A glycine set within a helix, offering no side chain of its own, marked the binding site on the target, a DUF4258 domain-containing protein from Maricaulaceae. The binder was a 124-residue nanobody, numbered sequentially rather than by an antibody scheme.

Target: MKLRLTAHAAERIGARGISTDQIKAALTDPDWTTPDPEDPVLVRYYKAMPVPDGRVLRVVARRESGEHAIVTAFFDRGARRGRSE

Starting nanobody: QVQLVESGGSLVQPGGSLRLSCAASGRTFDIYTMGWFRQAPGKEREFVAAILWSDGSTNYADSAKGRFTLSRDNTKNTVYLQMNSLKPDDTAVYYCAASEIIFDGREANLYDYWGQGTQVTVSS

Folding the sequences together gives this model.
Amino acid sequence: MKLRLTAHAAERIGARGISTDQIKAALTDPDWTTPDPEDPVLVRYYKAMPVPDGRVLRVVARRESGEHAIVTAFFDRGARRGRSE
Amino acid sequence: QVQLVESGGSLVQPGGSLRLSCAASGRTFDIYTMGWFRQAPGKEREFVAAILWSDGSTNYADSAKGRFTLSRDNTKNTVYLQMNSLKPDDTAVYYCAASEIIFDGREANLYDYWGQGTQVTVSS
């Protein structure tokens, strides 16, 4: 799997302390995914991290010809699976 | 798994030159970005230079521009850092790093693999 970040995305993700391993975990084994409501070519990948108390990583990416273009990643405190929250 | 081995660190006089090497082995076909960082005593680790394997583009820290050149040898999975016009401020342990992500190479936390480091000392 090939992952690409723009300079802006890399700077923001780096500032948030999010690691390559966390991004890859969310993309390869998400707990759930949804289409991005504002840009349908984007997918939101959600993964609960081993950090306690519901710290869910959201990775927003466009799937492109054999790669993921990562738009952003952050811990989403409001994330709920299947809107059953 | 990827292993990185740096070499070429030495003691040199101000104005001298050194060439650092970083040889990658293991599952290297997943590596898309390689970089050099350095850490001087009492300072935070800082970005020096990076090269993207996909298109060969390079990025340099301001302190390295015009003096350091990063290149690669695709046949050996090796990157080289040519350091010219060395100054005492360049004294540091230099680390090679590799990432499975395509990015500008400046963010240390986006690197998956790190070498052991090689000491560069610039002193008269």
């Amino acid at each position: 799997m090939k992952l690409r970040l723009t300079a802006h995305a890399a700077e923001r993700i780096g500032a948030r302390g999010i690691s390559t391993d966390q991004i890859k975990a969310a993309l390869t084994d998400p707990d759930w995914t949804t289409p991005d409501p504002e840009d349908p070519v984007l997918v939101r990948y959600y993964k609960a991290m081993p950090v306690p108390d519901g710290r869910v990583l959201r990775v927003v990416a466009r799937r492109e010809s054999g790669e993921h273009a990562i738009v952003t990643a952050f811990f989403d405190r409001g994330a709920r699976r299947g809107r059953s929250e | 798994q990827v292993q990185l081995v740096e070499s070429g660190g030495s003691l040199v006089q101000p104005g001298g030159s050194l060439r650092l090497s970083c040889a990658a082995s293991g599952r290297t076909f997943d590596i898309y970005t390689m970089g050099w960082f350095r850490q001087a005593p009492g300072k935070e680790r800082e970005f020096v230079a990076a090269i993207l394997w996909s298109d060969g583009s390079t990025n340099y820290a301001d302190s390295a521009k015009g003096r350091f050149t990063l290149s690669r040898d695709n046949t050996k999975n090796t990157v080289y850092l040519q350091m010219n016009s060395l100054k005492p401020d360049d004294t540091a342990v230099y680390y090679c790093a590799a990432s499975e992500i395509i990015f500008d190479g400046r963010e240390a936390n986006l690197y998956d693999y790190w070498g052991q480091g090689t000491q560069v000392t610039v002193s008269s």

All structures, and the effect of every edit, were computed rather than measured. The site comprised a target strand (K2 to R4), helices carrying A10, G14, T20 and K24, and adjoining loops. The nanobody met it mainly through CDR3 (edited at positions 99 to 112), with CDR1 (29 and 32) near target K2. Each step modified the incumbent, the best design so far, and was compared with it.

## Step 1: Y32R + E100T

Binder Y32 rested against target K2, and E100 formed a salt bridge with target K24. The variant was predicted to bind worse and was dropped. R32 put a positive charge beside K2, T100 kept only a hydrogen bond to K24, and binder I102 lost contact with K2. Either edit plausibly made the binder a poorer electrostatic match for these lysines.

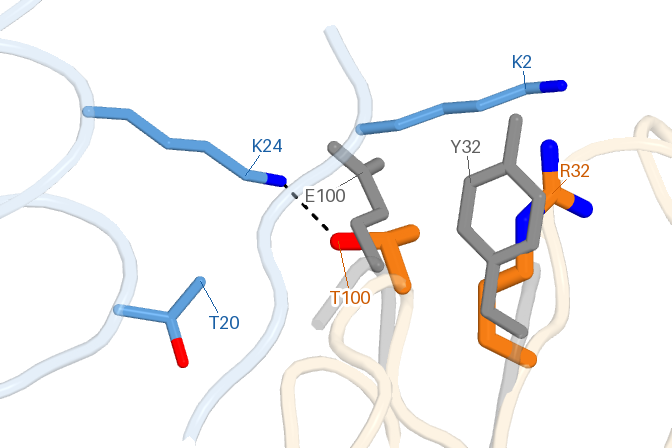
Y32R + E100T near target K2, T20 and K24, with old side chains in gray, new ones in orange and target residues in blue. These views use one predicted model apiece and draw its polar contacts as dashes; the text goes by what most predictions agree on, which may be fewer bonds.

## Step 2: D104G + L110S

Binder D104 touched target A7, while L110 lay against target A10 and made a backbone hydrogen bond to T20. The result was a large predicted loss, and the incumbent stayed. The variant could not be placed reliably on the target. Serine may have removed needed hydrophobic contact, or glycine may have loosened the loop.

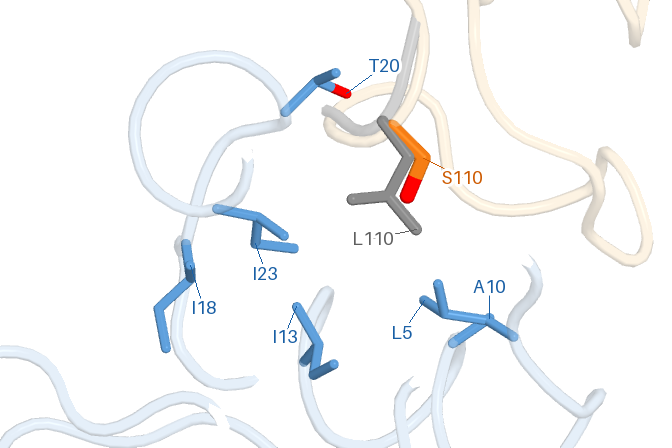
L110S, overlaid on the earlier pose, near target L5, A10, I13 and T20.

## Step 3: E107Q + L110F

Binder E107 lay against target A10 and E11, and L110 against A10. This pair was expected to enhance affinity and became the incumbent. F110 kept the backbone bond to T20 and reached further, to target L5, I13 and G14, although binder N109 lost its contact with G14. Q107 kept the same partners without a negative charge beside E11. Fuller coverage of a hydrophobic patch and relief of repulsion could both have contributed.

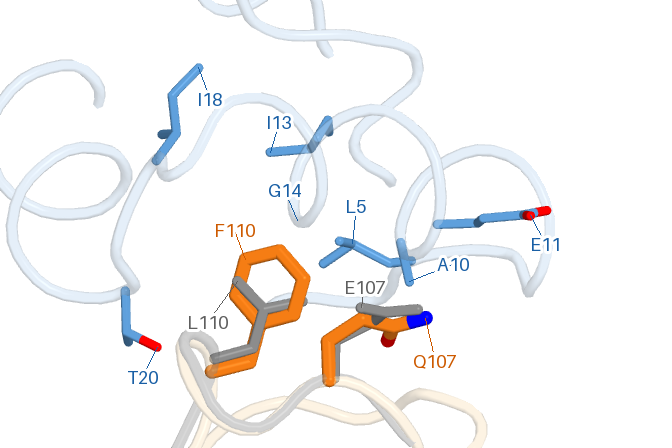
E107Q + L110F near target L5, A10, E11, I13 and G14.

## Step 4: I102Q + D104Y

The backbone of binder I102 was hydrogen-bonded to target L3 and L5, with its side chain against R4, and D104 touched A7. The edits were predicted to be severely damaging and were discarded. No dependable binding mode emerged, so contacts offered no explanation. Both replacements of D104 had now accompanied large losses, but neither was tested alone.

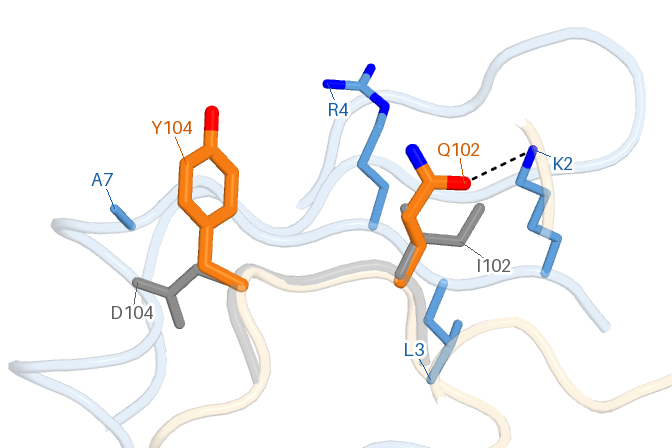
I102Q + D104Y near target K2, L3, R4 and A7.

## Step 5: E100R + F110Q

Binder E100 paired with target K24, and F110 covered L5, A10, I13 and G14. The variant was expected to be a much weaker binder, leaving the incumbent in place. Its position on the target was uncertain. Arginine would face a like charge, and glutamine would bring a polar amide to a nonpolar patch; either could have sufficed.

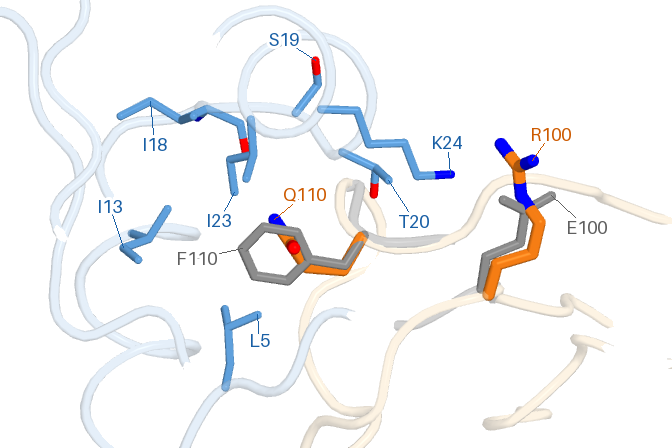
E100R + F110Q, overlaid on the earlier pose, near target L5, I13, T20 and K24.

## Step 6: I102L + F110V

Binder I102 ran alongside the target strand at R4, while F110 occupied the patch between L5 and G14. Predicted binding was far worse, and neither edit was kept. Again no reliable pose was found. Both edits preserved hydrophobicity, but valine was probably too short to span the patch. A cost from L102 could not be excluded.

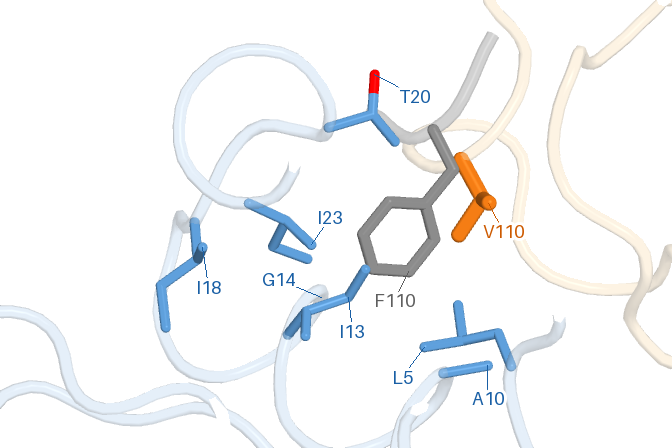
F110V near target L5, A10, I13 and G14.

## Step 7: Q107Y + F110W

Binder Q107 touched target A10 and E11, beside the patch held by F110. The pair was predicted to be tolerated, with no clear gain, so the incumbent remained. Y107 kept the same partners. W110 extended to target S19, T20 and I23 and hydrogen-bonded to the A10 backbone. However, the binder lost its F103 contact with A10, its N109 bond to I18 and its D112 salt bridge with K24. The larger ring apparently gained contacts at its neighbours' expense.

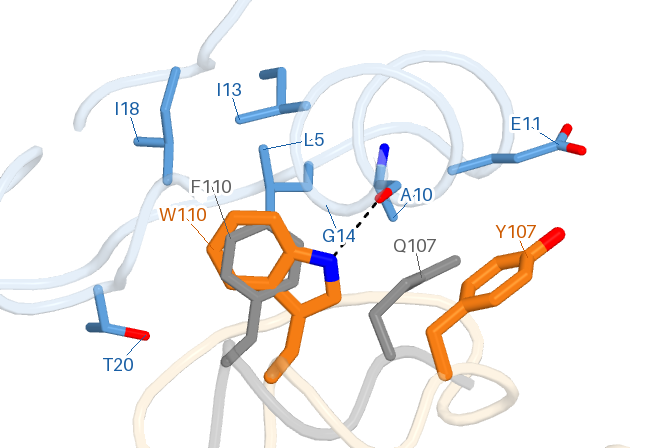
Q107Y + F110W near target L5, A10, E11, I13 and T20.

## Step 8: Y32D + D112Q

Binder Y32 lay against target K2. D112 touched target T20 and formed a salt bridge with K24, but also sat close to the acidic D21. The edits gave a predicted gain and were carried forward. D32 formed a salt bridge with K2, while Q112 gave up the one with K24, stayed on T20 and hydrogen-bonded to D21. Both changes plausibly improved the charge match.

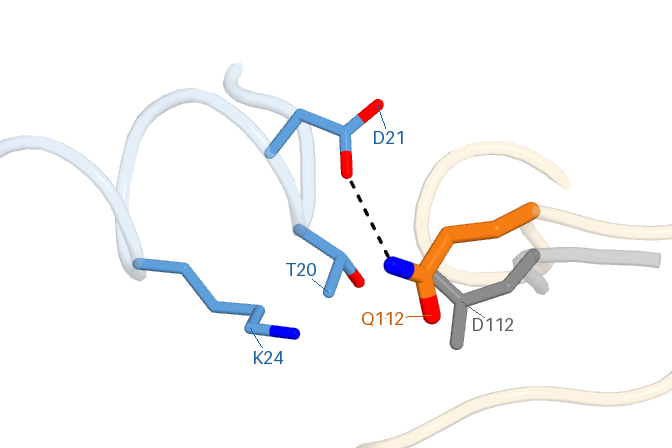
D112Q near target T20, D21 and K24.

## Step 9: I102L + F110H

Binder I102 paired with the target strand, and F110 contacted L5, A10, I13 and G14. The combination was expected to reduce affinity sharply and was rejected. L102 preserved the strand contacts. H110 bonded to the A10 backbone but lost G14 and the backbone bond to T20, and binder Q112 switched its hydrogen bond from D21 to T20. The smaller, more polar ring was the likelier cause, although L102 had also appeared in the step 6 loss.

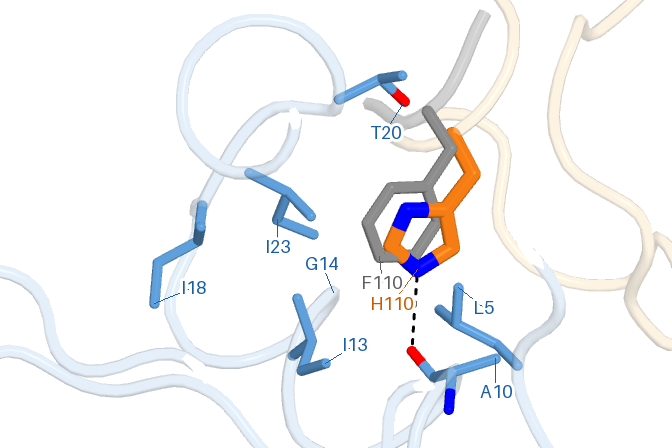
F110H near target L5, A10, I13 and G14.

## Step 10: F29Y + D32N

Binder F29 only grazed target K2, whereas D32 formed a salt bridge with it. Predicted affinity was essentially unchanged, and the incumbent was retained. Y29 made no consistent target contact, and N32 merely brushed K2. The salt bridge therefore seemed dispensable, which suggested that D112Q had supplied much of the gain in step 8.

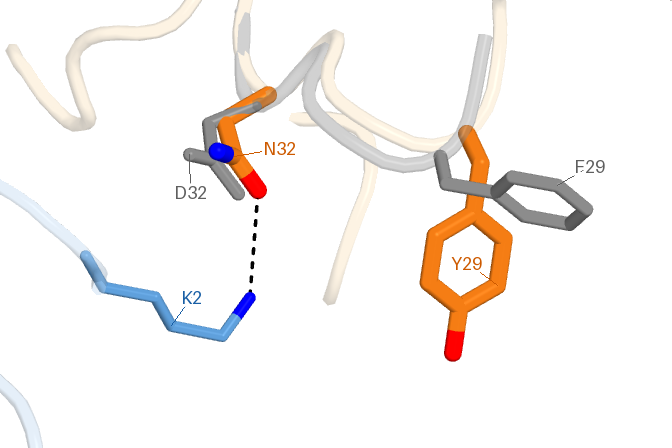
F29Y + D32N near target K2.

## Step 11: I101S + F110Q

Binder I101 nestled against target L3, L5 and T20, and F110 covered the adjacent patch. A large predicted loss followed, and the variant was set aside. It had no trustworthy pose. Making both side chains polar probably stripped away much of the hydrophobic centre of the interface, though their separate costs were unknown.

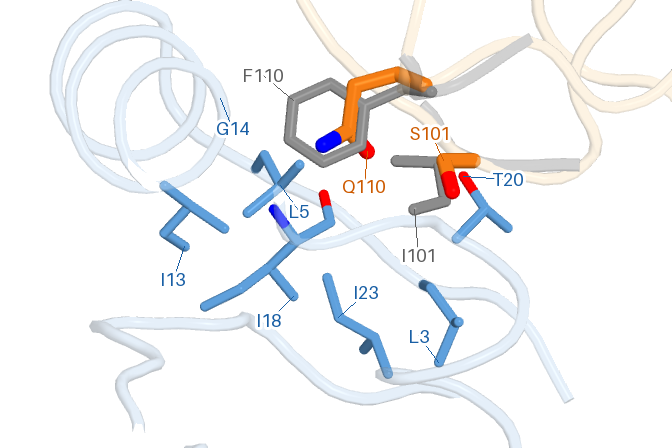
I101S + F110Q, overlaid on the earlier pose, near target L3, L5, I13 and T20.

## Step 12: I102A + F103W

Binder I102 touched target R4 and bonded to L3 and L5, while F103 lay against L5 and A10. The variant was predicted to bind about as well as the incumbent and did not replace it. A102 lost R4 but kept the backbone hydrogen bonds, and W103 kept the partners of F103. Binder E100 moved against K24, and D32 packed less closely with K2. Position 102 appeared to contribute mainly through its backbone, unless tryptophan masked a loss.

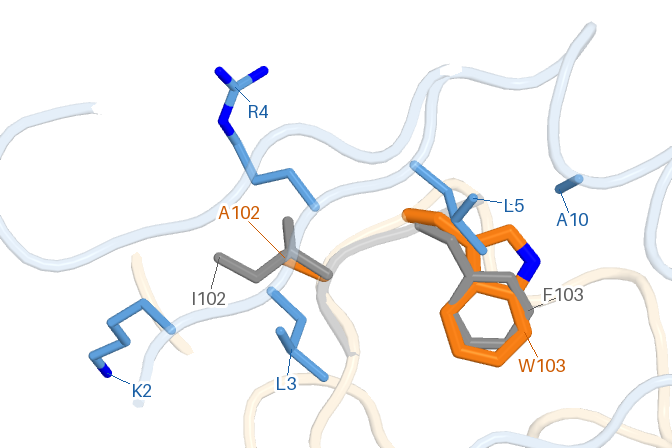
I102A + F103W near target L3, R4, L5 and A10.

## Step 13: F29L + N109D

Binder F29 had only marginal contact with target K2, and N109 hydrogen-bonded to the backbone of target I18. These edits were predicted to be highly damaging and were not adopted. L29 remained marginal, while D109 lost the bond and only skimmed G14, S19 and T20. The asparagine amide can donate a hydrogen bond to a backbone carbonyl and aspartate cannot, which probably explained the loss.

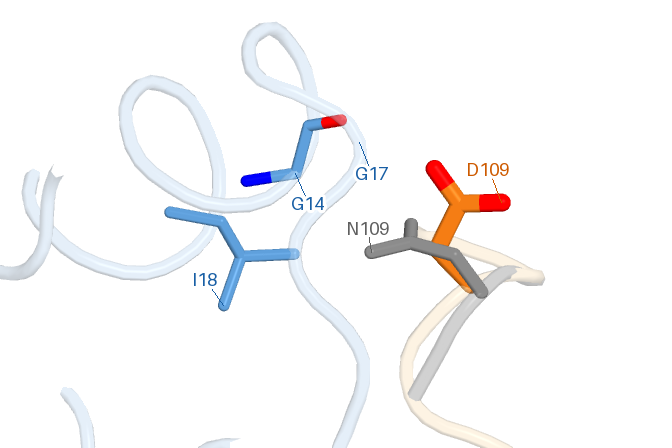
N109D near target G14, G17 and I18.

## Step 14: I101L + A108E

Binder I101 contacted target L3, L5 and T20, while A108 had no regular target partner. The pair was predicted to be advantageous and became the incumbent. L101 kept the same partners, E108 stayed clear of the target, and binder E100 now packed against K24. Leucine may have fitted better, but the contacts did not clearly explain the gain.

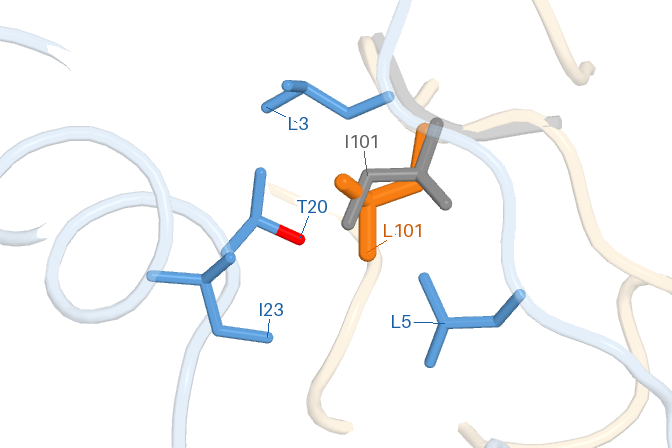
I101L near target L3, L5, T20 and I23.

## Step 15: E100R + N109Y

Binder E100 paired with target K24, and N109 touched G14 and bonded to the I18 backbone. The variant was predicted to bind far worse and was abandoned. R100 found a salt bridge with target D21 but lay near the positive K24. Y109 spread over the target loop, bonding to the backbone of G17, I18 and S19, and binder Q112 gained a bond to T20. Meanwhile, the binder's F103 lost A10, Q107 lost E11 and F110 lost its bond to T20. Repulsion and a displaced CDR3 probably outweighed the new interactions.

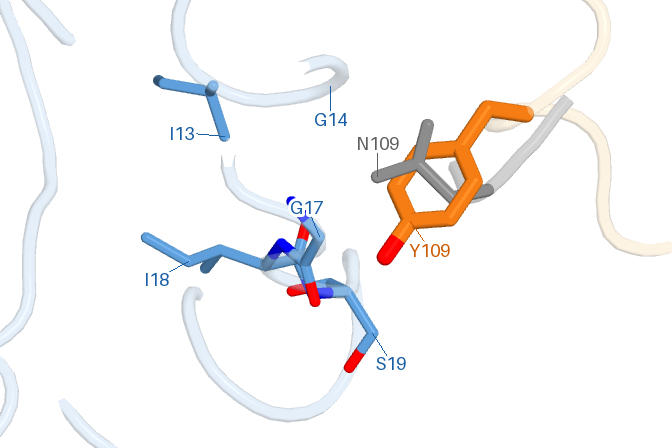
N109Y near target G14, G17, I18 and S19.

## Step 16: S99D + E100M

Binder S99 lightly touched target T20, and E100 held its salt bridge with K24. Affinity was expected to fall steeply, so the incumbent stood. D99 contacted and hydrogen-bonded to T20, which binder Q112 no longer packed against. M100 touched L3, T20 and K24 but could not pair with the lysine's charge. As in steps 1, 5 and 15, removing the glutamate accompanied a loss, suggesting that nonpolar contact could not replace this salt bridge.

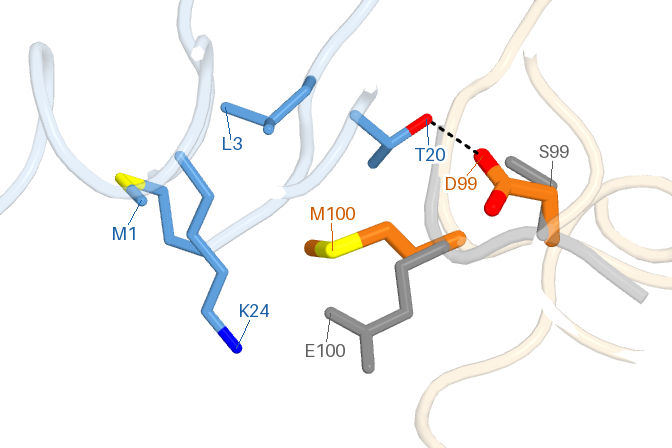
S99D + E100M near target L3, T20 and K24.

## Step 17: L101N + I102Y

Binder L101 sat against target L3, L5 and T20, and I102 touched K2 and R4 while pairing with the strand. The outcome was a large predicted loss, and both edits were dropped. N101 hydrogen-bonded to T20 and the L3 backbone but lost L5, and Y102 kept the strand bonds but lost K2. Binder F110 and Q112 gained contacts with T20, while E100, F103 and Q107 lost packing on K24, A10 and E11, respectively. As with serine in step 11, a polar residue at 101 probably suited its nonpolar surroundings poorly.

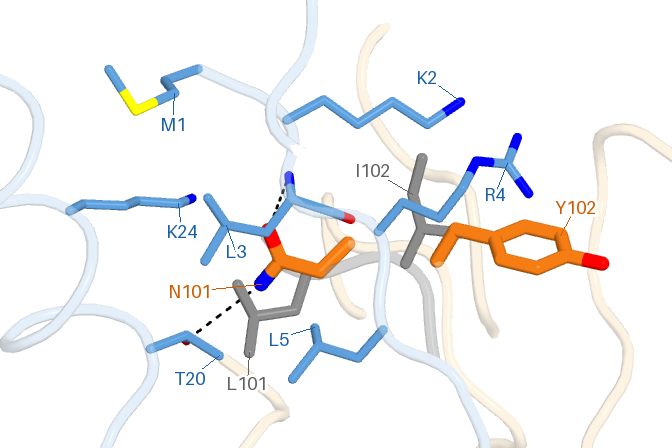
L101N + I102Y near target K2, L3, R4, L5 and T20.

## Final design and site preferences

The best design came from step 14 and carried Y32D + I101L + E107Q + A108E + L110F + D112Q. It was predicted to bind far better than the starting nanobody, with a confidently modelled interface.

Final nanobody: QVQLVESGGSLVQPGGSLRLSCAASGRTFDIDTMGWFRQAPGKEREFVAAILWSDGSTNYADSAKGRFTLSRDNTKNTVYLQMNSLKPDDTAVYYCAASELIFDGRQENFYQYWGQGTQVTVSS

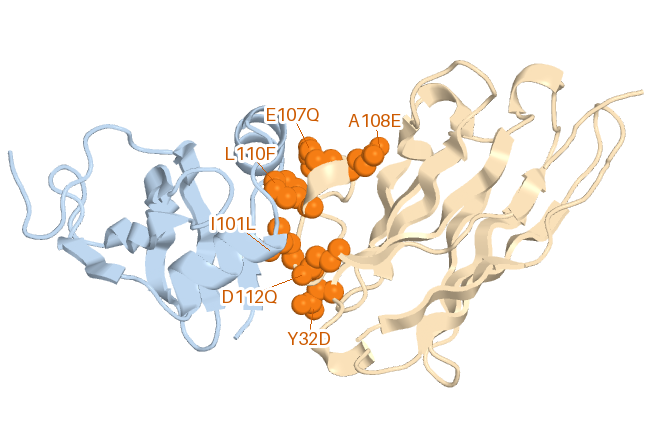
The final complex, with the target in pale blue, the binder in pale orange and side chains that differ from the start as orange spheres.

Because edits came in pairs, preferences at single positions remained inferences. The predictions favored a hydrophobic centre, with leucine or isoleucine at binder position 101 against target L3 and L5, an aromatic ring at 103 against A10, and a large nonpolar ring at 110 across L5, A10, I13 and G14. Phenylalanine served at 110, and tryptophan was tolerated. Position 102 supplied backbone pairing with the target strand, and alanine appeared sufficient there.

Around this centre, the predictions favored glutamate at binder 100 for target K24, asparagine at 109 for the I18 backbone, neutral residues at 107 and 112 beside the acidic E11 and D21, and retention of D104 near A7. They disfavored polar residues at 101, small or polar residues at 110, aspartate or tyrosine at 109, and positive charge facing target K2 or K24.